The target is a thiol:disulfide interchange protein from Pseudomonadota, possibly a single domain of it. Proteins of this family use a pair of cysteines to make, break or shuffle disulfide bonds in other proteins.

Target sequence: MRKILTSFLMLLFVSPVFAAPKFTQDVNYFALSKAQPTVTGNKIEVRELFWYGCPHCYRMEPLFEKWLSNKPANVEFIRTPAVLRNSWAFDARVYYTFKELNLVDKLHRPFFDSIHKERKRIRNAEQLADFAAEHGIDRQAVLDAFNSFSVDSNTRRARVLSENYETNGVPTVIIGGKYRSSAASAGSYVKLIEIIDFLVKKVASETK

The binder is a nanobody, and both chains are numbered sequentially from their first residue as shown, not by an antibody scheme.

Starting binder sequence: EVQLVESGGGLVQAGGSLRLSCVASGITVGINVIAWYRQPPGNERDWVATIYEDFLDYADSVKGRFTVSRDNAKNTLYLQMNSLEPEDTATYYCWDFDEDIWGQGTLVTVSS

Folding the sequences together gives this model.
Amino acid sequence: MRKILTSFLMLLFVSPVFAAPKFTQDVNYFALSKAQPTVTGNKIEVRELFWYGCPHCYRMEPLFEKWLSNKPANVEFIRTPAVLRNSWAFDARVYYTFKELNLVDKLHRPFFDSIHKERKRIRNAEQLADFAAEHGIDRQAVLDAFNSFSVDSNTRRARVLSENYETNGVPTVIIGGKYRSSAASAGSYVKLIEIIDFLVKKVASETK
Amino acid sequence: EVQLVESGGGLVQAGGSLRLSCVASGITVGINVIAWYRQPPGNERDWVATIYEDFLDYADSVKGRFTVSRDNAKNTLYLQMNSLEPEDTATYYCWDFDEDIWGQGTLVTVSS
């Protein structure tokens, strides 16, 4: 008796396993205890808290520059200098001087470079004016902006914002005035960019 | 008041090792941006290494030979210096970037 083995090839169809959420609340990102107002109208606010002296903030800059070049249309990006200690207030004032003069695009990265590549410490308005003059900016314009009421007010507000956003390290991002994350809690610089996009989608879904 | 006090310098032969300490007060080590610098005799201060939280960076001239570590309980930074060369002869300083405060320095002499 010849047994004819007919090979039946059973195709196993492996169903895709639903992946867990890439990021976990209270691990990678945190809800603020009190949601903060946004200043961006109908767009979802992405706020970076940074400090010019922070090496992590410096390393993040190329990643933020790339993310900004492809920023979603429903997002508005705001930089806010953090003031977690009194000594950070000078660097916050530098940022607002650049902002007052519309020089953030021109001087933000060069000022970071002065600290982290050139190993300099700009500590007063005259030294800041010298730095800006190296980049073709009028010295008196810098001195006037640095000492202006607007820059002084914004610098004092930065301390209050650092507290209200529950900032305990930098770089920190605040999404929609509701969620906080950092490079440390996200797990890497690249993951901090990815969690921004994740939280923008989360906030968008919550407003519907 | 912020203070930084370096110690552990001395005379060592080429190829030897030393461990420098930087004891901090008025700040918390690893929260502030702190750097090691060195000043060779008759020269300007050169950057050696920076620590901030878990961030570490080294000058190319010391990579693989020098290591920064910290002890949070003692509020102290360490600079472990291995495979020392005569060119490593300098006064070594720790510097707090946040407060712009320098220690008094500790002398390291590497003999050939």

The site on the target combines two kinds of surface. One is the loop W51, Y52, G53, C54 leading into P55, H56 and R59, with S87, W88, D91 and I115 nearby. The other is a set of arginines: R59, R85, R119, R121 and R123. The starting binder meets the first with aromatic side chains and the second largely with acids. Structures and outcomes here are both computed; nobody has measured binding, so read every result as a prediction. Each mutant is compared with the parent sequence, meaning the best design so far.

### Mutant 1: N32→F

This edit is in CDR1. Binding of this binder to the target, given N32→F, is predicted to stay level, so the parent sequence is kept. The binder's N32 hydrogen-bonds to the target's R85; F32 packs against that same arginine instead. A plausible reading is that an aromatic face on R85 roughly makes up for the lost polar contact.

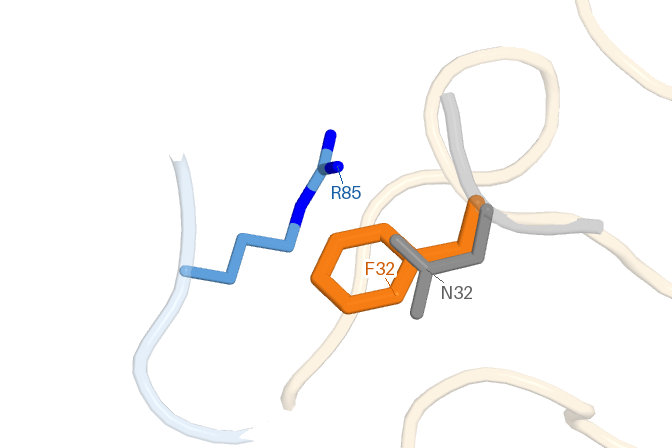
Binder edit N32→F beside the target's R85, with the old side chain in gray, the new one in orange and the target residue in blue. Each close-up shows one of several predicted models, with close polar atoms joined by dashes; the description keeps to bonds found in a majority of the models.

### Mutant 2: D98→E

This edit is in CDR3. In silico, D98→E should not alter affinity for the target, and the parent sequence stays. D98 packs on the target's W51, forms a salt bridge with R85, and hydrogen-bonds to W88 with its side chain and to S87 through its backbone. E98 keeps the packing, the salt bridge and the W88 bond, and now reaches S87 with its side chain. Both residues are acids, which probably explains why so little changes.

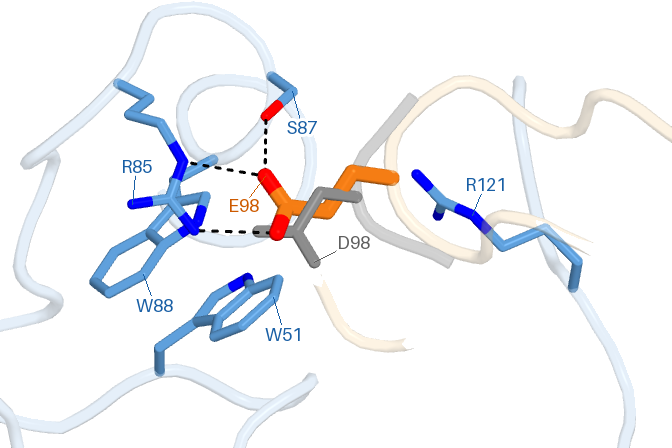
Binder edit D98→E with the target's W51, R85, S87, W88 and R121.

### Mutant 3: E99→S

The next CDR3 residue along is edited here. For E99→S, the model expects binding to fall, so the parent sequence stays. E99 itself only grazes the target's S87, and S99 only grazes R123. The larger changes are at its neighbors: D57 loses its salt bridge with R119, and D98 loses its bond to W88 and swaps its backbone bond to S87 for a side-chain one. Removing a negative charge near so many arginines may contribute, but that is an inference.

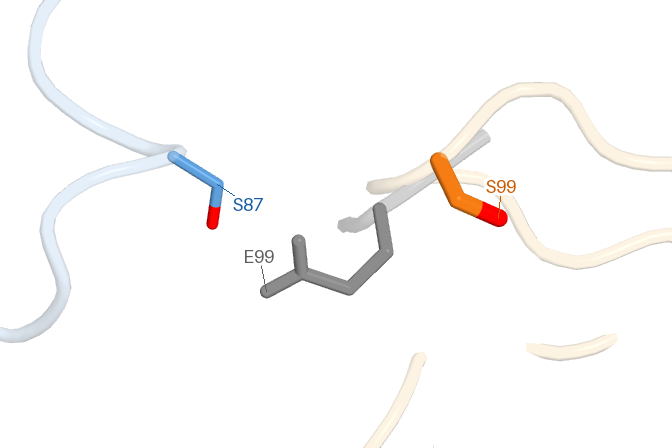
Binder edit E99→S beside the target's S87.

### Mutant 4: D98→I

Back at position 98 in CDR3, the acid becomes a greasy, branched side chain. If D98→I goes ahead, the parent sequence is predicted to be by far the better binder of the target, and it is kept. The computed structure of this mutant is too uncertain to read contacts from. What is at stake is clear, though: isoleucine can't replace D98's salt bridge with R85 or its side-chain hydrogen bond to W88.

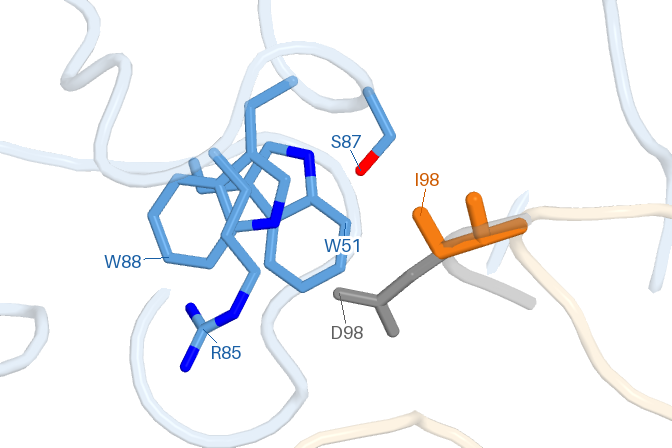
Binder edit D98→I with the target's W51, R85, S87 and W88.

### Mutant 5: F55→L

This edit is in CDR2. The interface with the target after F55→L is predicted to be plausibly less stable, and the parent sequence stays. F55 packs on the target's P55, H56 and R59, and L55 touches the same three residues, so the contact list alone doesn't explain the drop. The likeliest difference is the aromatic ring, which leucine lacks.

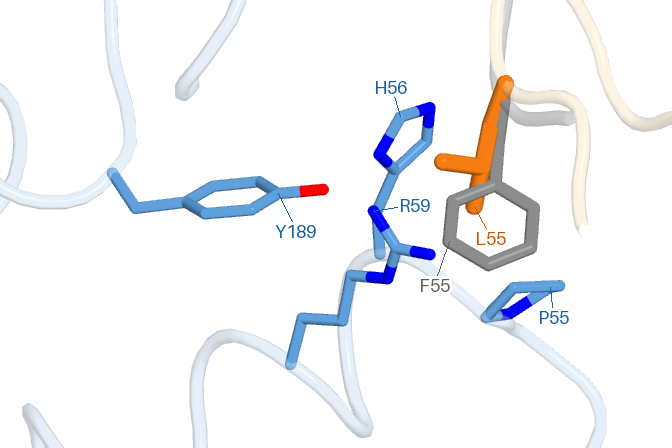
Binder edit F55→L with the target's P55, H56, R59 and Y189.

### Mutant 6: D98→G

Here position 98 loses its side chain altogether. Binding of this binder to the target, given D98→G, is predicted to drop, so the parent sequence stays. The packing on W51, the salt bridge with R85 and the bonds to S87 and W88 all go. In return, G98 makes a backbone hydrogen bond to R121, and the neighboring E99 picks up one to S87. Those gains presumably don't cover the loss of a polar side chain.

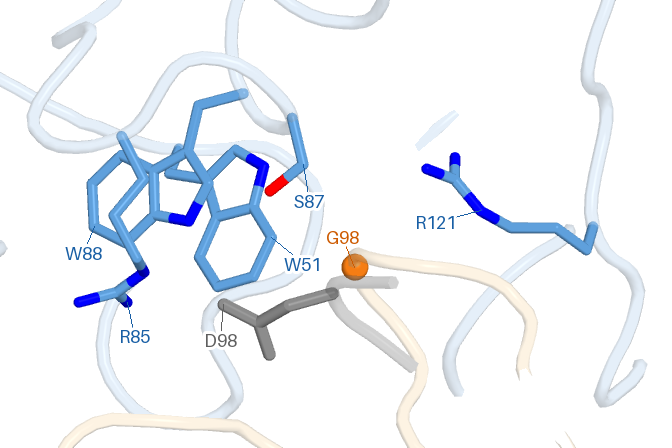
Binder edit D98→G with the target's W51, R85, S87, W88 and R121.

### Mutant 7: F97→Y

This CDR3 edit adds one hydroxyl to an aromatic ring. In silico, F97→Y should raise affinity for the target, so it is carried forward into a new parent sequence. F97 packs on the target's W51, G53, I115 and R121, and its backbone bonds to R121. Y97 keeps all of that and adds a hydrogen bond to D91, while D98 loses its backbone bond to S87. The new polar contact, gained at no cost in packing, is the probable reason.

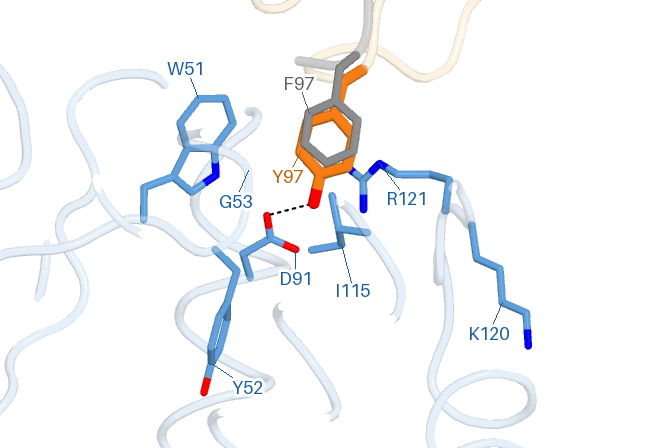
Binder edit F97→Y with the target's W51, Y52, G53, D91, I115, K120 and R121.

### Mutant 8: Y52→Q

This CDR2 edit swaps an aromatic side chain for a polar amide. For Y52→Q, the model expects binding to fall a long way, and the parent sequence stays. The binder's Y52 packs on the target's P55 and H56; Q52 keeps only P55. Losing a broad aromatic surface is a reasonable explanation.

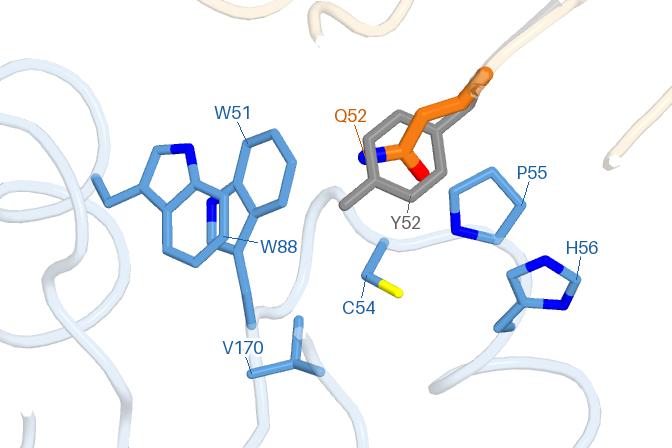
Binder edit Y52→Q with the target's W51, C54, P55, H56, W88 and V170.

### Mutant 9: D100→G

This edit removes an acidic side chain late in CDR3. If D100→G goes ahead, the parent sequence is predicted to be matched as a binder of the target, so it is kept. D100 packs on R121 and R123 and forms a salt bridge with R123, whereas G100 just brushes R123. The binder's D57 also loses its salt bridge with R59. Against that, W95 now packs on R123, and Y97 shifts from R121 to bond with R123 through both side chain and backbone. These new contacts may offset the lost charge pairing.

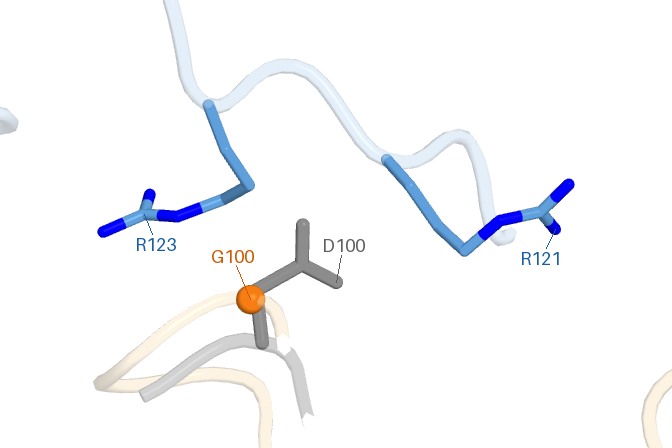
Binder edit D100→G with the target's R121 and R123.

### Mutant 10: D57→T

This CDR2 edit replaces an acid with a small neutral side chain. The interface with the target after D57→T is predicted to be plausibly much less stable, and the parent sequence stays. D57 forms a salt bridge with the target's R59. The mutant's structure is too uncertain to say what T57 touches, but threonine has no charge to offer an arginine, which fits the large drop.

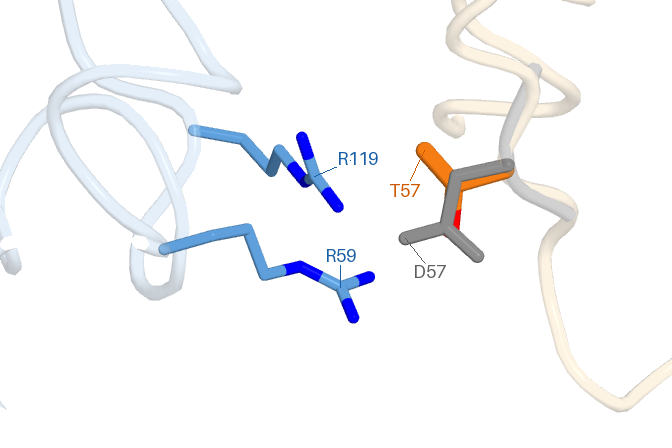
Binder edit D57→T with the target's R59 and R119.

### Mutant 11: F55→W

CDR2 position 55 now gets a bigger aromatic. Binding of this binder to the target, given F55→W, is predicted to drop sharply, so the parent sequence stays. W55 still packs on P55 and R59 but loses H56, and D57 loses its salt bridge with R59. N32 gains a hydrogen bond to R85. Tryptophan's extra bulk may be what this spot can't accommodate.

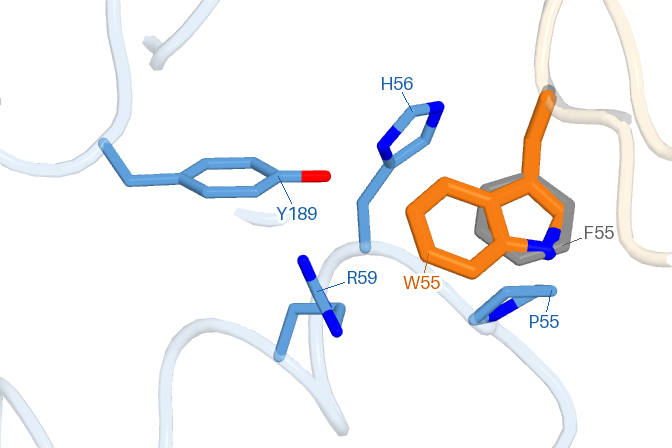
Binder edit F55→W with the target's P55, H56, R59 and Y189.

### Mutant 12: D98→N

Position 98 now trades its acid for the matching amide. In silico, D98→N should raise affinity for the target, and the edit is carried forward. That is surprising on contacts alone: the salt bridge with R85 and the bond to W88 go, as does D57's salt bridge with R59. N98 still packs on W51 and hydrogen-bonds to S87. Around it, Y97 moves from R121 to R123, and D100 gains a salt bridge with R121. The contacts don't settle why the balance is favorable, though they suggest that position 98 needs polarity more than charge.

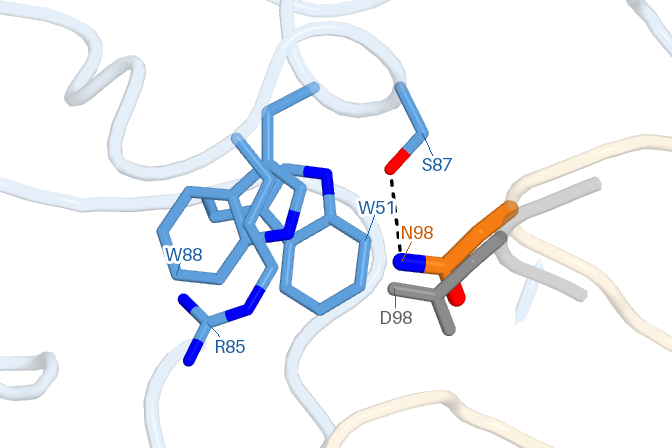
Binder edit D98→N with the target's W51, R85, S87 and W88.

### Mutant 13: Y97→F

This edit takes the hydroxyl back off CDR3 position 97. For Y97→F, the model expects binding to fall a long way, so the parent sequence stays. Y97 hydrogen-bonds to D91 and R123 and packs on W51, G53, D91, I115 and R123. F97 holds on to only the packing with W51, G53 and I115. The lost hydroxyl is the natural suspect.

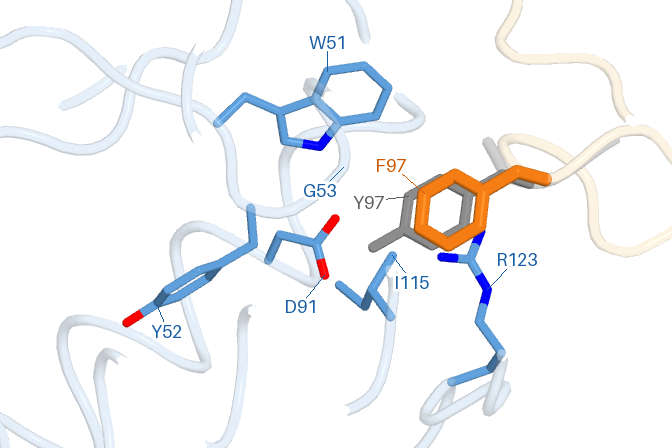
Binder edit Y97→F with the target's W51, Y52, G53, D91, I115 and R123.

### Mutant 14: I31→L

This CDR1 edit exchanges two greasy side chains of equal size but different branching. If I31→L goes ahead, the parent sequence is predicted to be outperformed as a binder of the target, so the edit is carried forward. Both I31 and L31 pack on R85, and the binder's Y52 even loses its packing on H56. The contacts don't explain this gain.

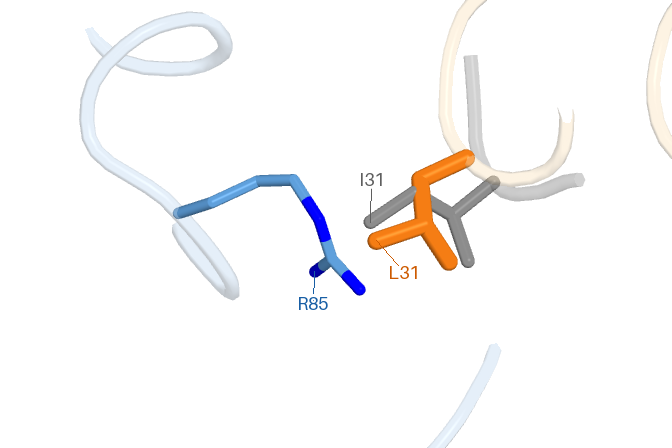
Binder edit I31→L beside the target's R85.

### Mutant 15: N98→S

Position 98 is shortened but stays polar. The interface with the target after N98→S is predicted to be plausibly less stable, and the parent sequence stays. N98 packs on W51 and S87 and hydrogen-bonds to S87; S98 makes only marginal contact there. Y97 also loses its backbone bond to R123, while the binder's Y52 gains packing on C54 and H56. Serine is probably too short to do asparagine's job.

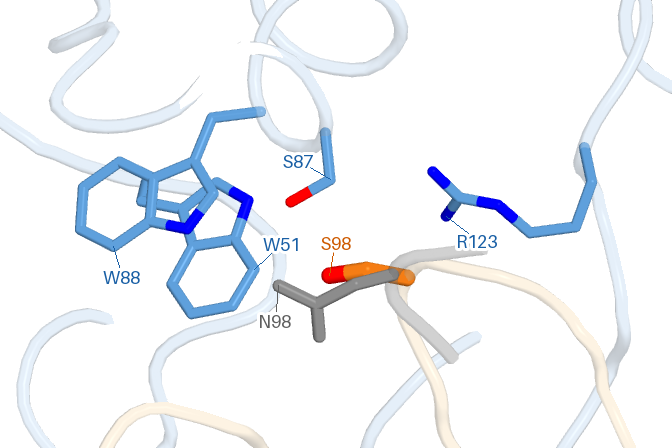
Binder edit N98→S with the target's W51, S87, W88 and R123.

### Mutant 16: F55→L

The earlier CDR2 edit returns in the updated parent sequence. Binding of this binder to the target, given F55→L, is predicted to drop steeply, so the parent sequence stays. L55 packs on P55, H56 and R59, one more residue than F55 does here, and D57 regains its salt bridge with R59. N98 loses its packing on S87. As before, the missing aromatic ring is the best guess, since the contact list doesn't account for the size of the drop.

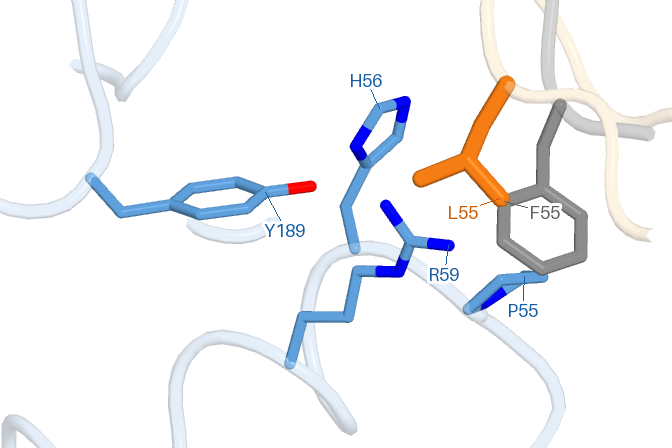
Binder edit F55→L with the target's P55, H56, R59 and Y189.

### Where the design ends up

That was the last mutant. The best design carries I31→L, F97→Y and D98→N, and is predicted to bind far better than the starting one.

Final binder sequence: EVQLVESGGGLVQAGGSLRLSCVASGITVGLNVIAWYRQPPGNERDWVATIYEDFLDYADSVKGRFTVSRDNAKNTLYLQMNSLEPEDTATYYCWDYNEDIWGQGTLVTVSS

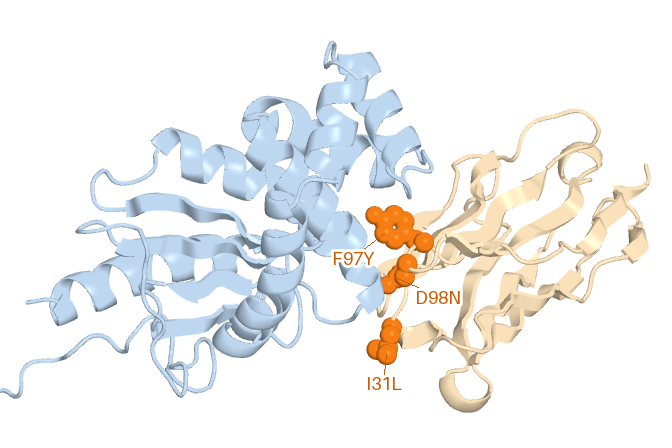
The whole final complex, with the target in pale blue, the binder in pale orange, and the side chains that differ from the start as orange spheres.

### What this target wants from a binder

The predictions favor aromatic side chains over the W51 to R59 stretch. Keep tyrosine at binder position 52, where glutamine does badly. Keep phenylalanine at 55, where leucine is too little and tryptophan apparently too much. Position 97 wants an aromatic ring with a hydroxyl: tyrosine beats phenylalanine in both backgrounds tried.

Position 98 favors a polar side chain with some reach. Asparagine does best, aspartate and glutamate are level with each other, and serine, glycine and especially isoleucine fall behind.

For the arginines, keep the acid at 57, since threonine costs a lot, and be wary of removing E99. D100 looks more forgiving: glycine there is neutral, though that was tested before D98→N came in. At R85, position 32 accepts asparagine or phenylalanine, and position 31 prefers leucine to isoleucine for reasons the contacts don't show.

In short, avoid greasy or missing side chains at 98, neutral ones at 57, and any loss of the aromatics at 52 and 55.